# Mutating a nanobody against PTS lactose/cellobiose transporter subunit IIA

The starting design is a 123-residue nanobody (VHH) modelled against a largely helical surface of PTS lactose/cellobiose transporter subunit IIA from Bacillota.

Target: MKGLENILMELVCYAGNAKSMALQAVMKAENKDMEAAKEKLQDAKGELHKAHTIQTDLMTKEIQGEPIEKSILLIHAQDHFMAANTVIELAERFLRLYENFKR

Starting design: EVQLLESGGGEVQPGGSLRLSCAASGFTLGDYLMSWYRQAPGKQREWVSTIESDGILFYAESVKGRFTISRDNAKNTLYLQMSSLRAEDTAVYYCAKERPPGEQGPEGQLYYWGQGTLVTVKP

Predicted starting complex, target first:
């Protein structure tokens, strides 16, 4: 069974990957490669889903009364997750903007 | 090609110290989240410590205060200074690089891994 620290580091890494892929999707759109941009954004969403699954499991355990140690690592993992979610939402908007202004 | 080569493992008495090194090639080590993991026989690989690209450090509770992660970007090398070693620290220690943005790999794989270096703390 994975310990909490292993789980939190997985969350950090999945969220970090998601954020990075979303930023790369925007860069591909900037370079007028909309097919590659959309594909990369979908990859980013897949990584975010893996992070979200971990967060959901942690929240479910806490609601069911299993104690979850509150640590700086936990806080850091949540920050990475929320940052990744925000960046993906914005990246989707940027792709729509570039598509609408493509000449 | 990304390569990670650990060294510095060996046998040590309880309370002793070792310094592990991970020589990296094929990428700039300081640009990535880098971690140490360990695996004792019959157990799952366990996270030990992390240094992020901006220098923020994290340690597993079991090693906090005893282990120090660091890096030397000029040598492209990651370090783990281990002190006050205990029998439960016996494991193969792995250097791990975060998968870079935009690189594809097997589903569910978060890191590139080194071959590992064995640390044995005598009973």
């Amino acid at each position: 069974m994975k310990g909490l620290e292993n789980i939190l580091m997985e969350l950090v890494c999945y969220a970090g990957n998601a954020k990075s892929m979303a930023l790369q999707a925007v860069m591909k759109a900037e370079n007028k490669d909309m097919e590659a941009a959309k594909e990369k954004l979908q990859d980013a969403k897949g990584e975010l889903h893996k992070a979200h699954t971990i967060q959901t499991d942690l929240m479910t355990k806490e609601i069911q009364g299993e104690p979850i140690e509150k640590s700086i690592l936990l806080i850091h993992a949540q920050d990475h997750f929320m940052a990744a979610n925000t960046v993906i939402e914005l990246a989707e908007r940027f792709l729509r903007l570039y598509e609408n202004f493509k000449r | 090609e990304v390569q990670l080569l650990e060294s510095g493992g060996g046998e040590v008495q309880p309370g002793g110290s070792l310094r592990l090194s991970c020589a990296a090639s094929g990428f700039t080590l300081g640009d990535y989240l880098m971690s140490w993991y360990r695996q004792a026989p019959g157990k799952q690989r366990e996270w030990v410590s992390t240094i992020e690209s901006d220098g923020i450090l994290f340690y597993a509770e079991s090693v906090k205060g005893r282990f120090t992660i660091s890096r030397d970007n000029a040598k492209n090398t990651l370090y783990l200074q281990m002190s006050s070693l205990r029998a439960e620290d016996t494991a193969v220690y792995y250097c791990a690089k975060e998968r870079p943005p935009g690189e594809q790999g097997p589903e569910g794989q978060l890191y590139y891994w080194g071959q590992g270096t064995l640390v044995t703390v005598k009973p």

All structures and binding changes here are computed predictions, and none has been checked by measurement. Numbering runs sequentially along each chain and follows no antibody scheme.

In the binder's framework, Trp47 lies against target Glu5, Met9 and Leu73. Backbone hydrogen bonds link binder Arg45 and Trp47 to target Asn6, and binder Glu61 to target Glu5. Glu61 also sits near the like charges of target Glu5 and Glu69.

In CDR2, Thr50 meets target Met9, Glu52 hydrogen-bonds to target His76, and Phe58 covers target Ile72, Leu73 and His76. In CDR3, Pro101 reaches target Ser20 and Gln24, while Leu110 and Tyr111 gather around target Cys13.

Every mutation is in the binder, and each variant is compared with the baseline, the best design up to that point.

## Proline 101 to methionine

Pro101 in CDR3 rests on target Ser20 and makes a backbone hydrogen bond to target Gln24. If it were changed to methionine, binding would probably be compromised.

The variant has no reliable placement on the target. Proline's ring restricts the backbone, so a flexible replacement may loosen the loop's shape. Pro101 stays.

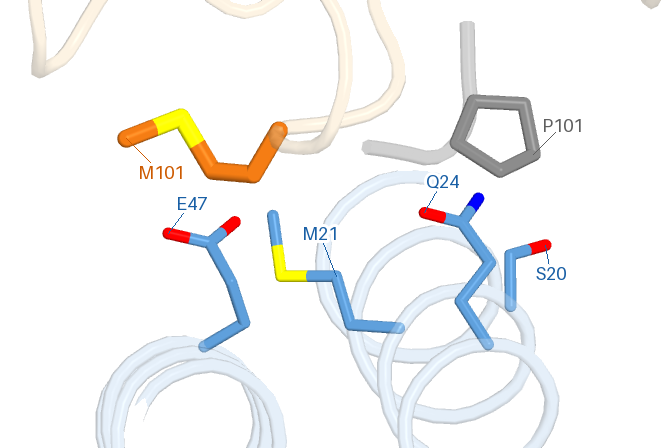
Proline 101 to methionine, overlaid on the baseline pose, with the old side chain gray, the new one orange, and target Ser20, Met21, Gln24 and Glu47 blue. Each close-up shows one of several predicted models, with close polar atoms joined by dashes; the description keeps to bonds found in a majority of the models.

## Tyrosine 111 to phenylalanine

Tyr111 in CDR3 lies against target Cys13. For the phenylalanine variant, we'd expect binding to be stronger than the baseline's.

Phe111 keeps that contact, and binder Glu61 is no longer close to the like charge of target Glu5. A ring without a hydroxyl may suit the fairly nonpolar cysteine better, and reduced repulsion may also help. Phe111 enters the baseline.

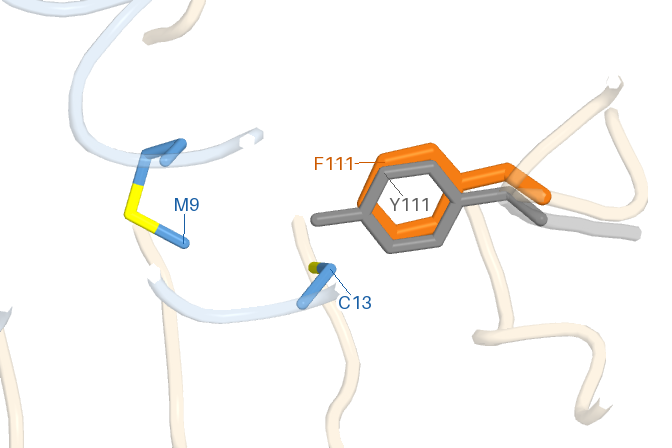
Tyrosine 111 to phenylalanine, beside target Met9 and Cys13.

## Glycine 108 to tyrosine

Gly108 in CDR3 only grazes target Tyr14. Introduce tyrosine here and the prediction is a steep decline in binding.

No dependable pose emerges. Glycine can adopt backbone angles that other residues disfavor, so the loop may need that freedom, or it may lack room for a ring. Gly108 is kept.

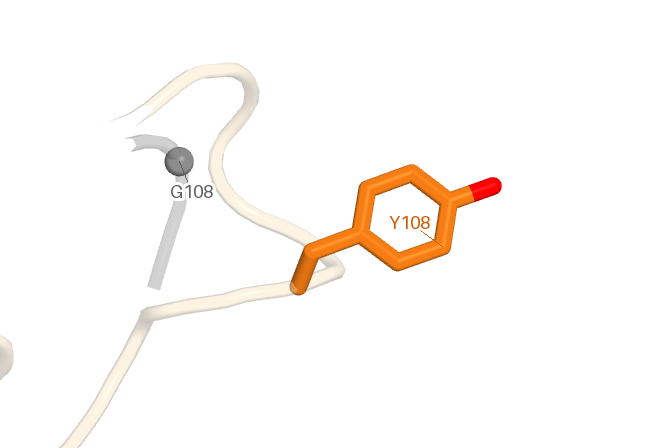
Glycine 108 to tyrosine, overlaid on the baseline pose, with no target residue near enough to draw.

## Proline 101 to alanine

In the current baseline, Pro101 sits against target Asn17, Met21 and Glu47. With alanine in its place, predicted affinity goes down sharply.

The binder cannot be positioned with confidence. Since a small residue fails as well as the longer methionine, excess bulk is an unlikely explanation, and loss of the proline ring fits both. The baseline is unchanged.

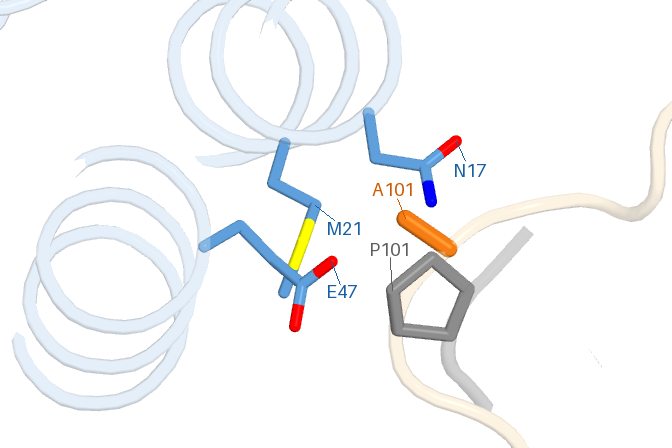
Proline 101 to alanine, with target Asn17, Met21 and Glu47.

## Phenylalanine 111 to tryptophan

Phe111 contacts target Cys13. If tryptophan replaced it, binding would probably be about the same.

Trp111 reaches target Met9 as well as Cys13, but the added contact brings no clear benefit. The site seems to have room for a larger aromatic group without needing one. Phe111 remains.

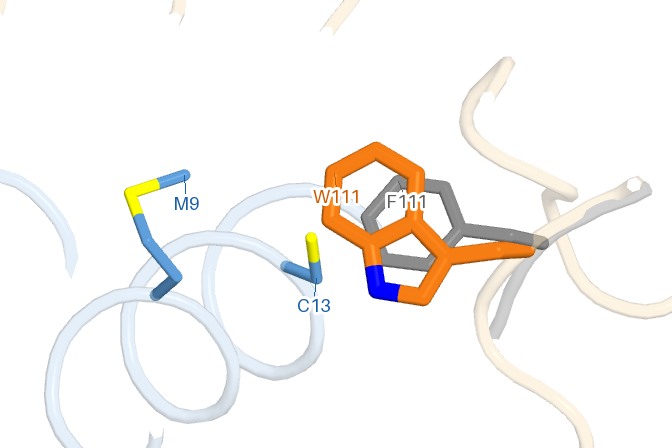
Phenylalanine 111 to tryptophan, next to target Met9 and Cys13.

## Leucine 110 to glycine

Leu110 in CDR3 nestles among target Glu10, Cys13 and Tyr14. For the glycine variant, we'd expect binding to be far weaker than the baseline's.

The model finds no convincing pose. Glycine removes a hydrophobic side chain that spans neighboring turns of the target helix, and it also frees the backbone. Either effect could explain the loss, and Leu110 stays.

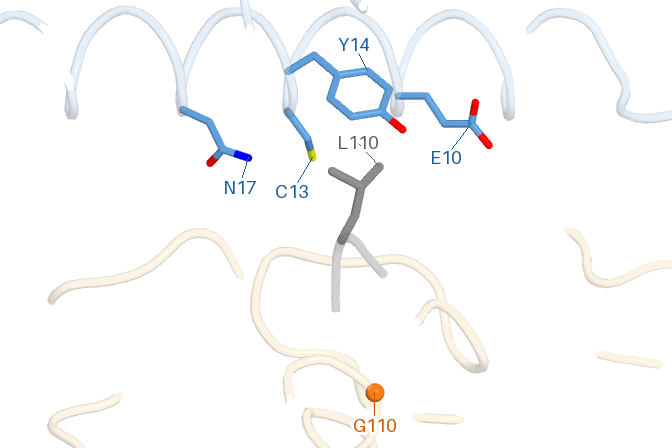
Leucine 110 to glycine, overlaid on the baseline pose, with target Glu10, Cys13, Tyr14 and Asn17.

## Glutamate 52 to threonine

Glu52 in CDR2 leans on target His76 and hydrogen-bonds to it. Introduce threonine and what you get is a large decline in predicted binding.

The variant's placement is uncertain. Threonine is shorter and uncharged, so its hydroxyl probably cannot stand in for the carboxylate at the histidine. Glu52 is retained.

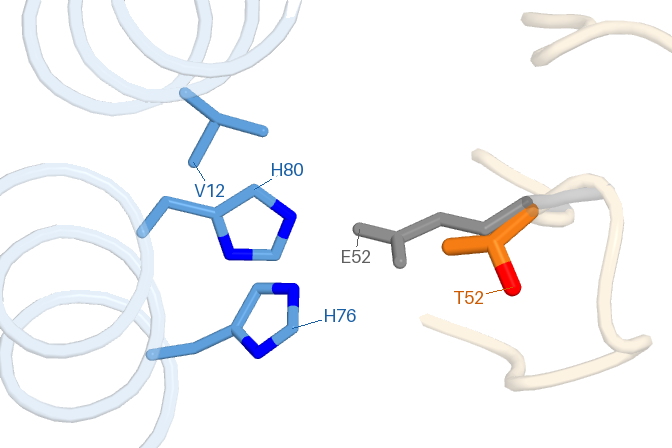
Glutamate 52 to threonine, overlaid on the baseline pose, near target Val12, His76 and His80.

## Phenylalanine 58 to leucine

Phe58 in CDR2 covers target Ile72, Leu73 and His76. Under the mutation to leucine, computed affinity goes up.

Of those partners, Leu58 keeps only His76, which binder Ile56 now touches too. The smaller side chain may let CDR2 settle more comfortably around the histidine, outweighing the contacts it gives up. Leu58 joins Phe111 in the baseline.

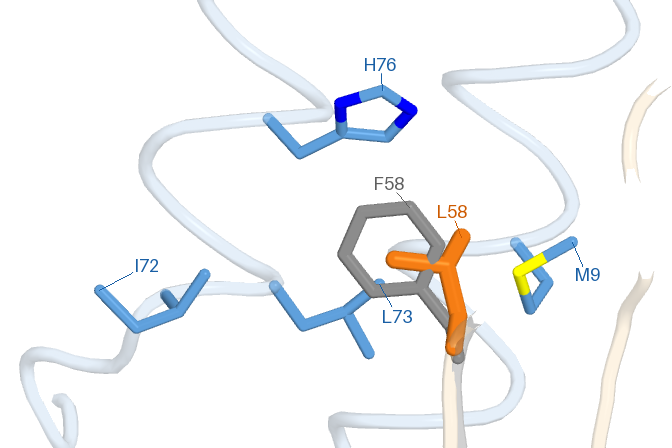
Phenylalanine 58 to leucine, with target Met9, Ile72, Leu73 and His76.

## Proline 101 to isoleucine

Pro101 still lies against target Asn17, Met21 and Glu47. If it became isoleucine, binding would probably be severely compromised.

Ile101 makes no consistent contact with the target. Hydrophobic character alone appears insufficient, which again points to proline's shape and backbone restraint. The mutation is dropped.

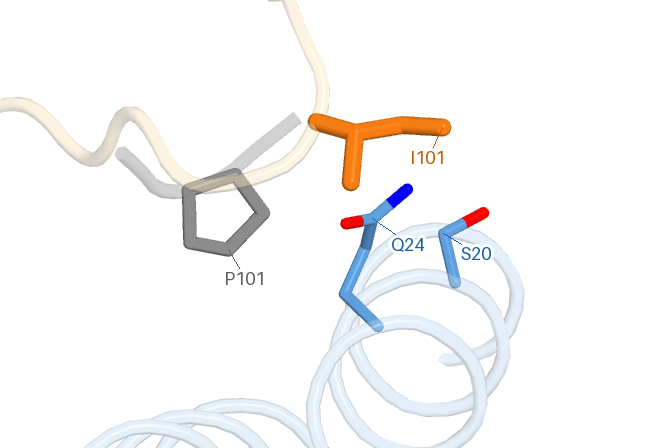
Proline 101 to isoleucine, with the baseline binder overlaid on the variant's pose, near target Ser20 and Gln24.

## Leucine 110 to isoleucine

Leu110 touches target Glu10, Cys13 and Tyr14. For the variant carrying its isomer, isoleucine, we'd expect weaker binding than the baseline's.

Ile110 holds on to Glu10 and Tyr14 but loses Cys13. Branching closer to the backbone probably fits this surface less well, although the remaining packing may explain why the penalty is milder than with glycine. Leu110 is kept.

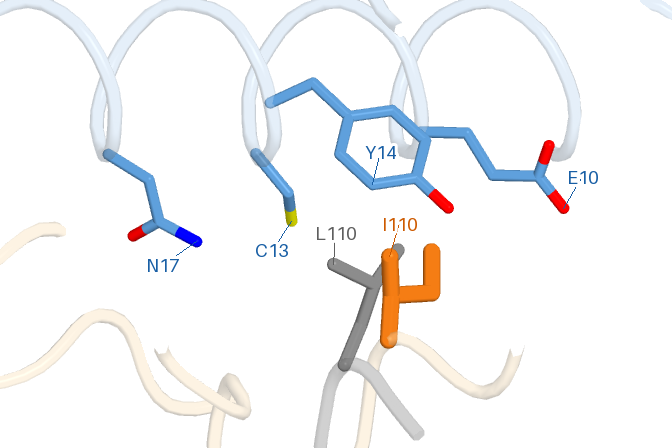
Leucine 110 to isoleucine, among target Glu10, Cys13, Tyr14 and Asn17.

## Glutamate 52 to glutamine

Glu52 hydrogen-bonds to target His76, and glutamine offers a neutral amide of similar reach. Introduce it and modelled binding declines steeply.

No trustworthy pose results. Because length is preserved, the carboxylate itself seems to matter, perhaps as a stronger hydrogen-bond acceptor or as a charge partner if the histidine is protonated. Glu52 stays.

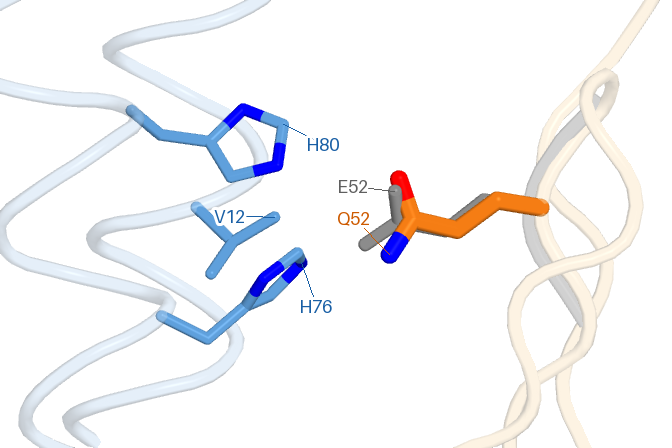
Glutamate 52 to glutamine, overlaid on the baseline pose, with target Val12, His76 and His80.

## Serine 35 to isoleucine

Ser35 in CDR1 makes only glancing contact with target Met9. Under the change to isoleucine, predicted affinity goes down.

Ile35 just brushes target Cys13, and binder Glu46 gains a salt bridge to target Lys2. These contacts do not explain the decline, though a bulkier residue might crowd its neighbors within the binder. Ser35 remains.

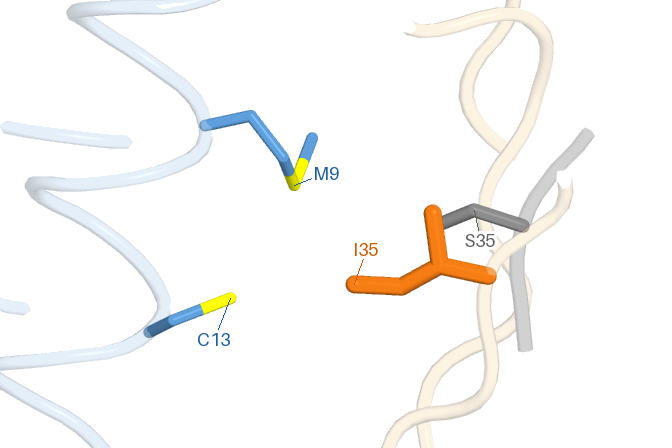
Serine 35 to isoleucine, near target Met9 and Cys13.

## Glutamate 52 to asparagine

Glu52 both touches and hydrogen-bonds to target His76. If asparagine took its place, binding would probably be badly compromised.

This variant also lacks a reliable pose. Threonine, glutamine and asparagine can all form hydrogen bonds, but none carries a negative charge, whose loss is the simplest shared explanation. The baseline stands.

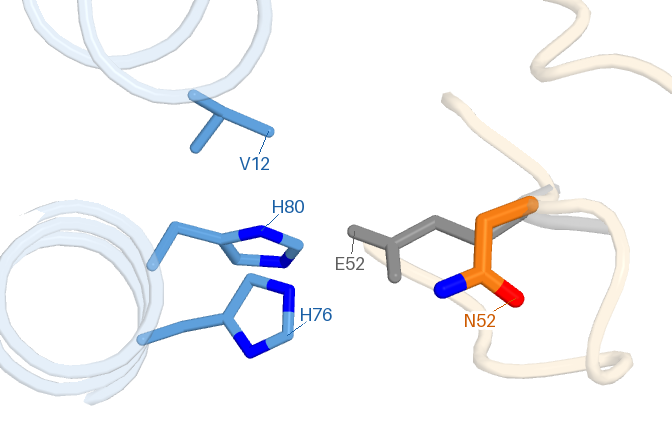
Glutamate 52 to asparagine, overlaid on the baseline pose, beside target Val12, His76 and His80.

## Proline 100 to glutamine

Pro100 in CDR3 lightly brushes target Asn17. For the glutamine variant, we'd expect binding on par with the baseline's.

Gln100 and binder Glu98 now press against Asn17, and binder Arg99 makes a backbone hydrogen bond to it, while Pro101 loses touch with it. The loop seems to redistribute its contacts without a net gain. Pro100 is kept, although it appears more replaceable than Pro101.

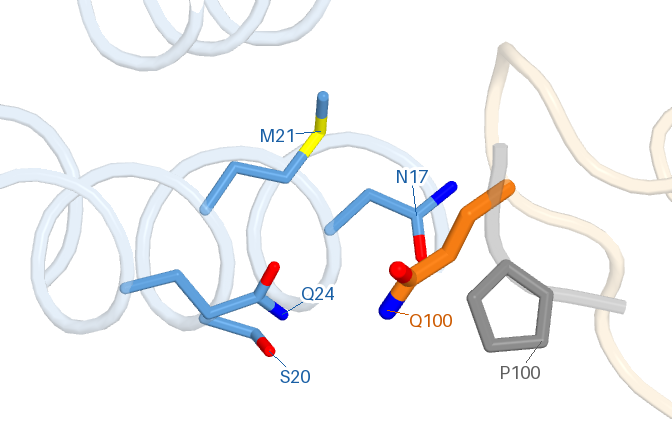
Proline 100 to glutamine, with target Asn17, Ser20, Met21 and Gln24.

## Glutamate 98 to isoleucine

Glu98 in CDR3 scarcely reaches target Asn17. Introduce isoleucine and what you get is a predicted improvement in binding.

Ile98 sits against target Cys13 and Asn17. Binder Leu58 gains contact with target Met9, while Pro101 gives up Asn17. Replacing a little-used charge with a nonpolar side chain probably extends the hydrophobic cluster around Cys13. Ile98 is carried forward with Leu58 and Phe111.

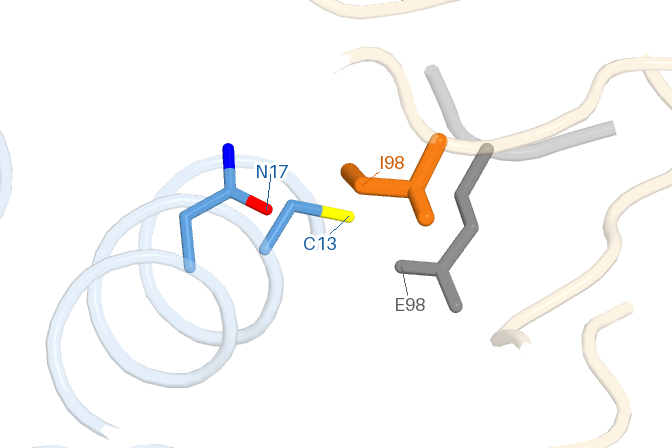
Glutamate 98 to isoleucine, beside target Cys13 and Asn17.

## Leucine 33 to valine

Leu33 in CDR1 rests against target Cys13. Under the mutation to valine, computed affinity goes down a long way.

The binder shifts on the target. Val33 touches target Cys13 and Gly16 and forms a backbone hydrogen bond to Asn17. Binder Asp31 picks up target Ser20 and Gln24, and binder Tyr32 meets Asn17. Meanwhile, binder Arg45 and Trp47 lose their backbone hydrogen bonds to target Asn6, and Trp47 leaves target Leu73.

The shorter side chain may draw CDR1 inward and tip the framework away, a cost the new contacts do not seem to repay. Leu33 stays.

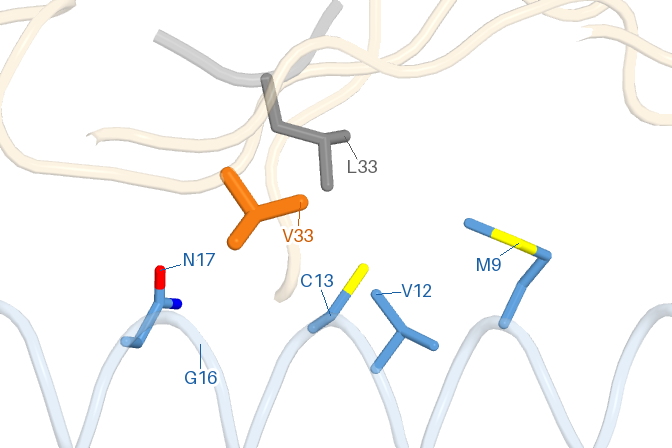
Leucine 33 to valine, with target Met9, Val12, Cys13, Gly16 and Asn17.

## Proline 101 to threonine

Pro101 now contacts target Met21 and Glu47. If threonine were substituted, binding would probably be greatly compromised.

Thr101 lies against Glu47 and makes both backbone and side-chain hydrogen bonds to it, but no longer touches Met21. As with methionine, alanine and isoleucine, losing proline's ring is the likely cost, and polar contacts apparently cannot offset it. Pro101 is retained.

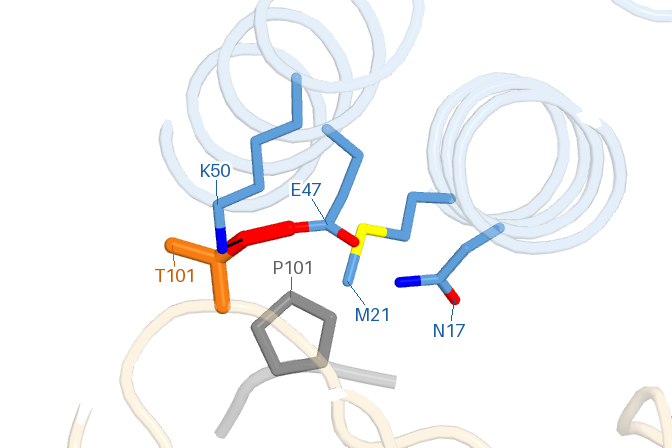
Proline 101 to threonine, near target Asn17, Met21, Glu47 and Lys50.

## The final design

The best design combines tyrosine 111 to phenylalanine, phenylalanine 58 to leucine and glutamate 98 to isoleucine. It is predicted to bind far better than the starting design, and its interface is modelled with confidence.

Final design: EVQLLESGGGEVQPGGSLRLSCAASGFTLGDYLMSWYRQAPGKQREWVSTIESDGILLYAESVKGRFTISRDNAKNTLYLQMSSLRAEDTAVYYCAKIRPPGEQGPEGQLFYWGQGTLVTVKP

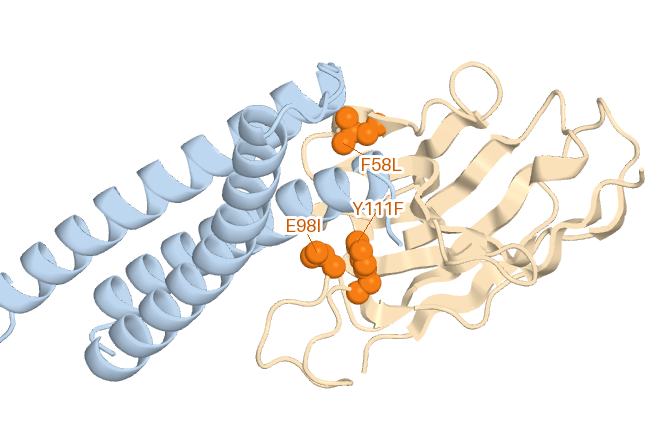
The whole final complex, with the target pale blue, the binder pale orange and the side chains that differ from the start as orange spheres.

## What this target wants from a binder

The predictions favor nonpolar side chains around target Cys13, supplied by binder Leu33, Ile98, Leu110 and Phe111. Shape matters within this cluster: leucine is preferred to valine at 33 and to isoleucine at 110. Position 98 does better with isoleucine than glutamate, and 111 accepts phenylalanine or tryptophan about equally.

At target His76, the models favor a carboxylate at binder position 52, where the final design's glutamate also hydrogen-bonds to target His80. Aliphatic Ile56 and Leu58 pack alongside it. Proline is favored at binder position 101, against target Met21 and Glu47. The framework contributes too, with Trp47 on target Glu5, Met9 and Leu73, and backbone hydrogen bonds joining Arg45 and Trp47 to target Asn6.

The predictions argue against neutralizing binder Glu52, replacing Pro101, shortening Leu33 or Leu110, or putting bulky residues at Ser35 and Gly108. Added contacts alone are a poor guide, since several variants gain them with no predicted benefit. The favored mutations adjust nonpolar packing while leaving the framework's hold on the target intact.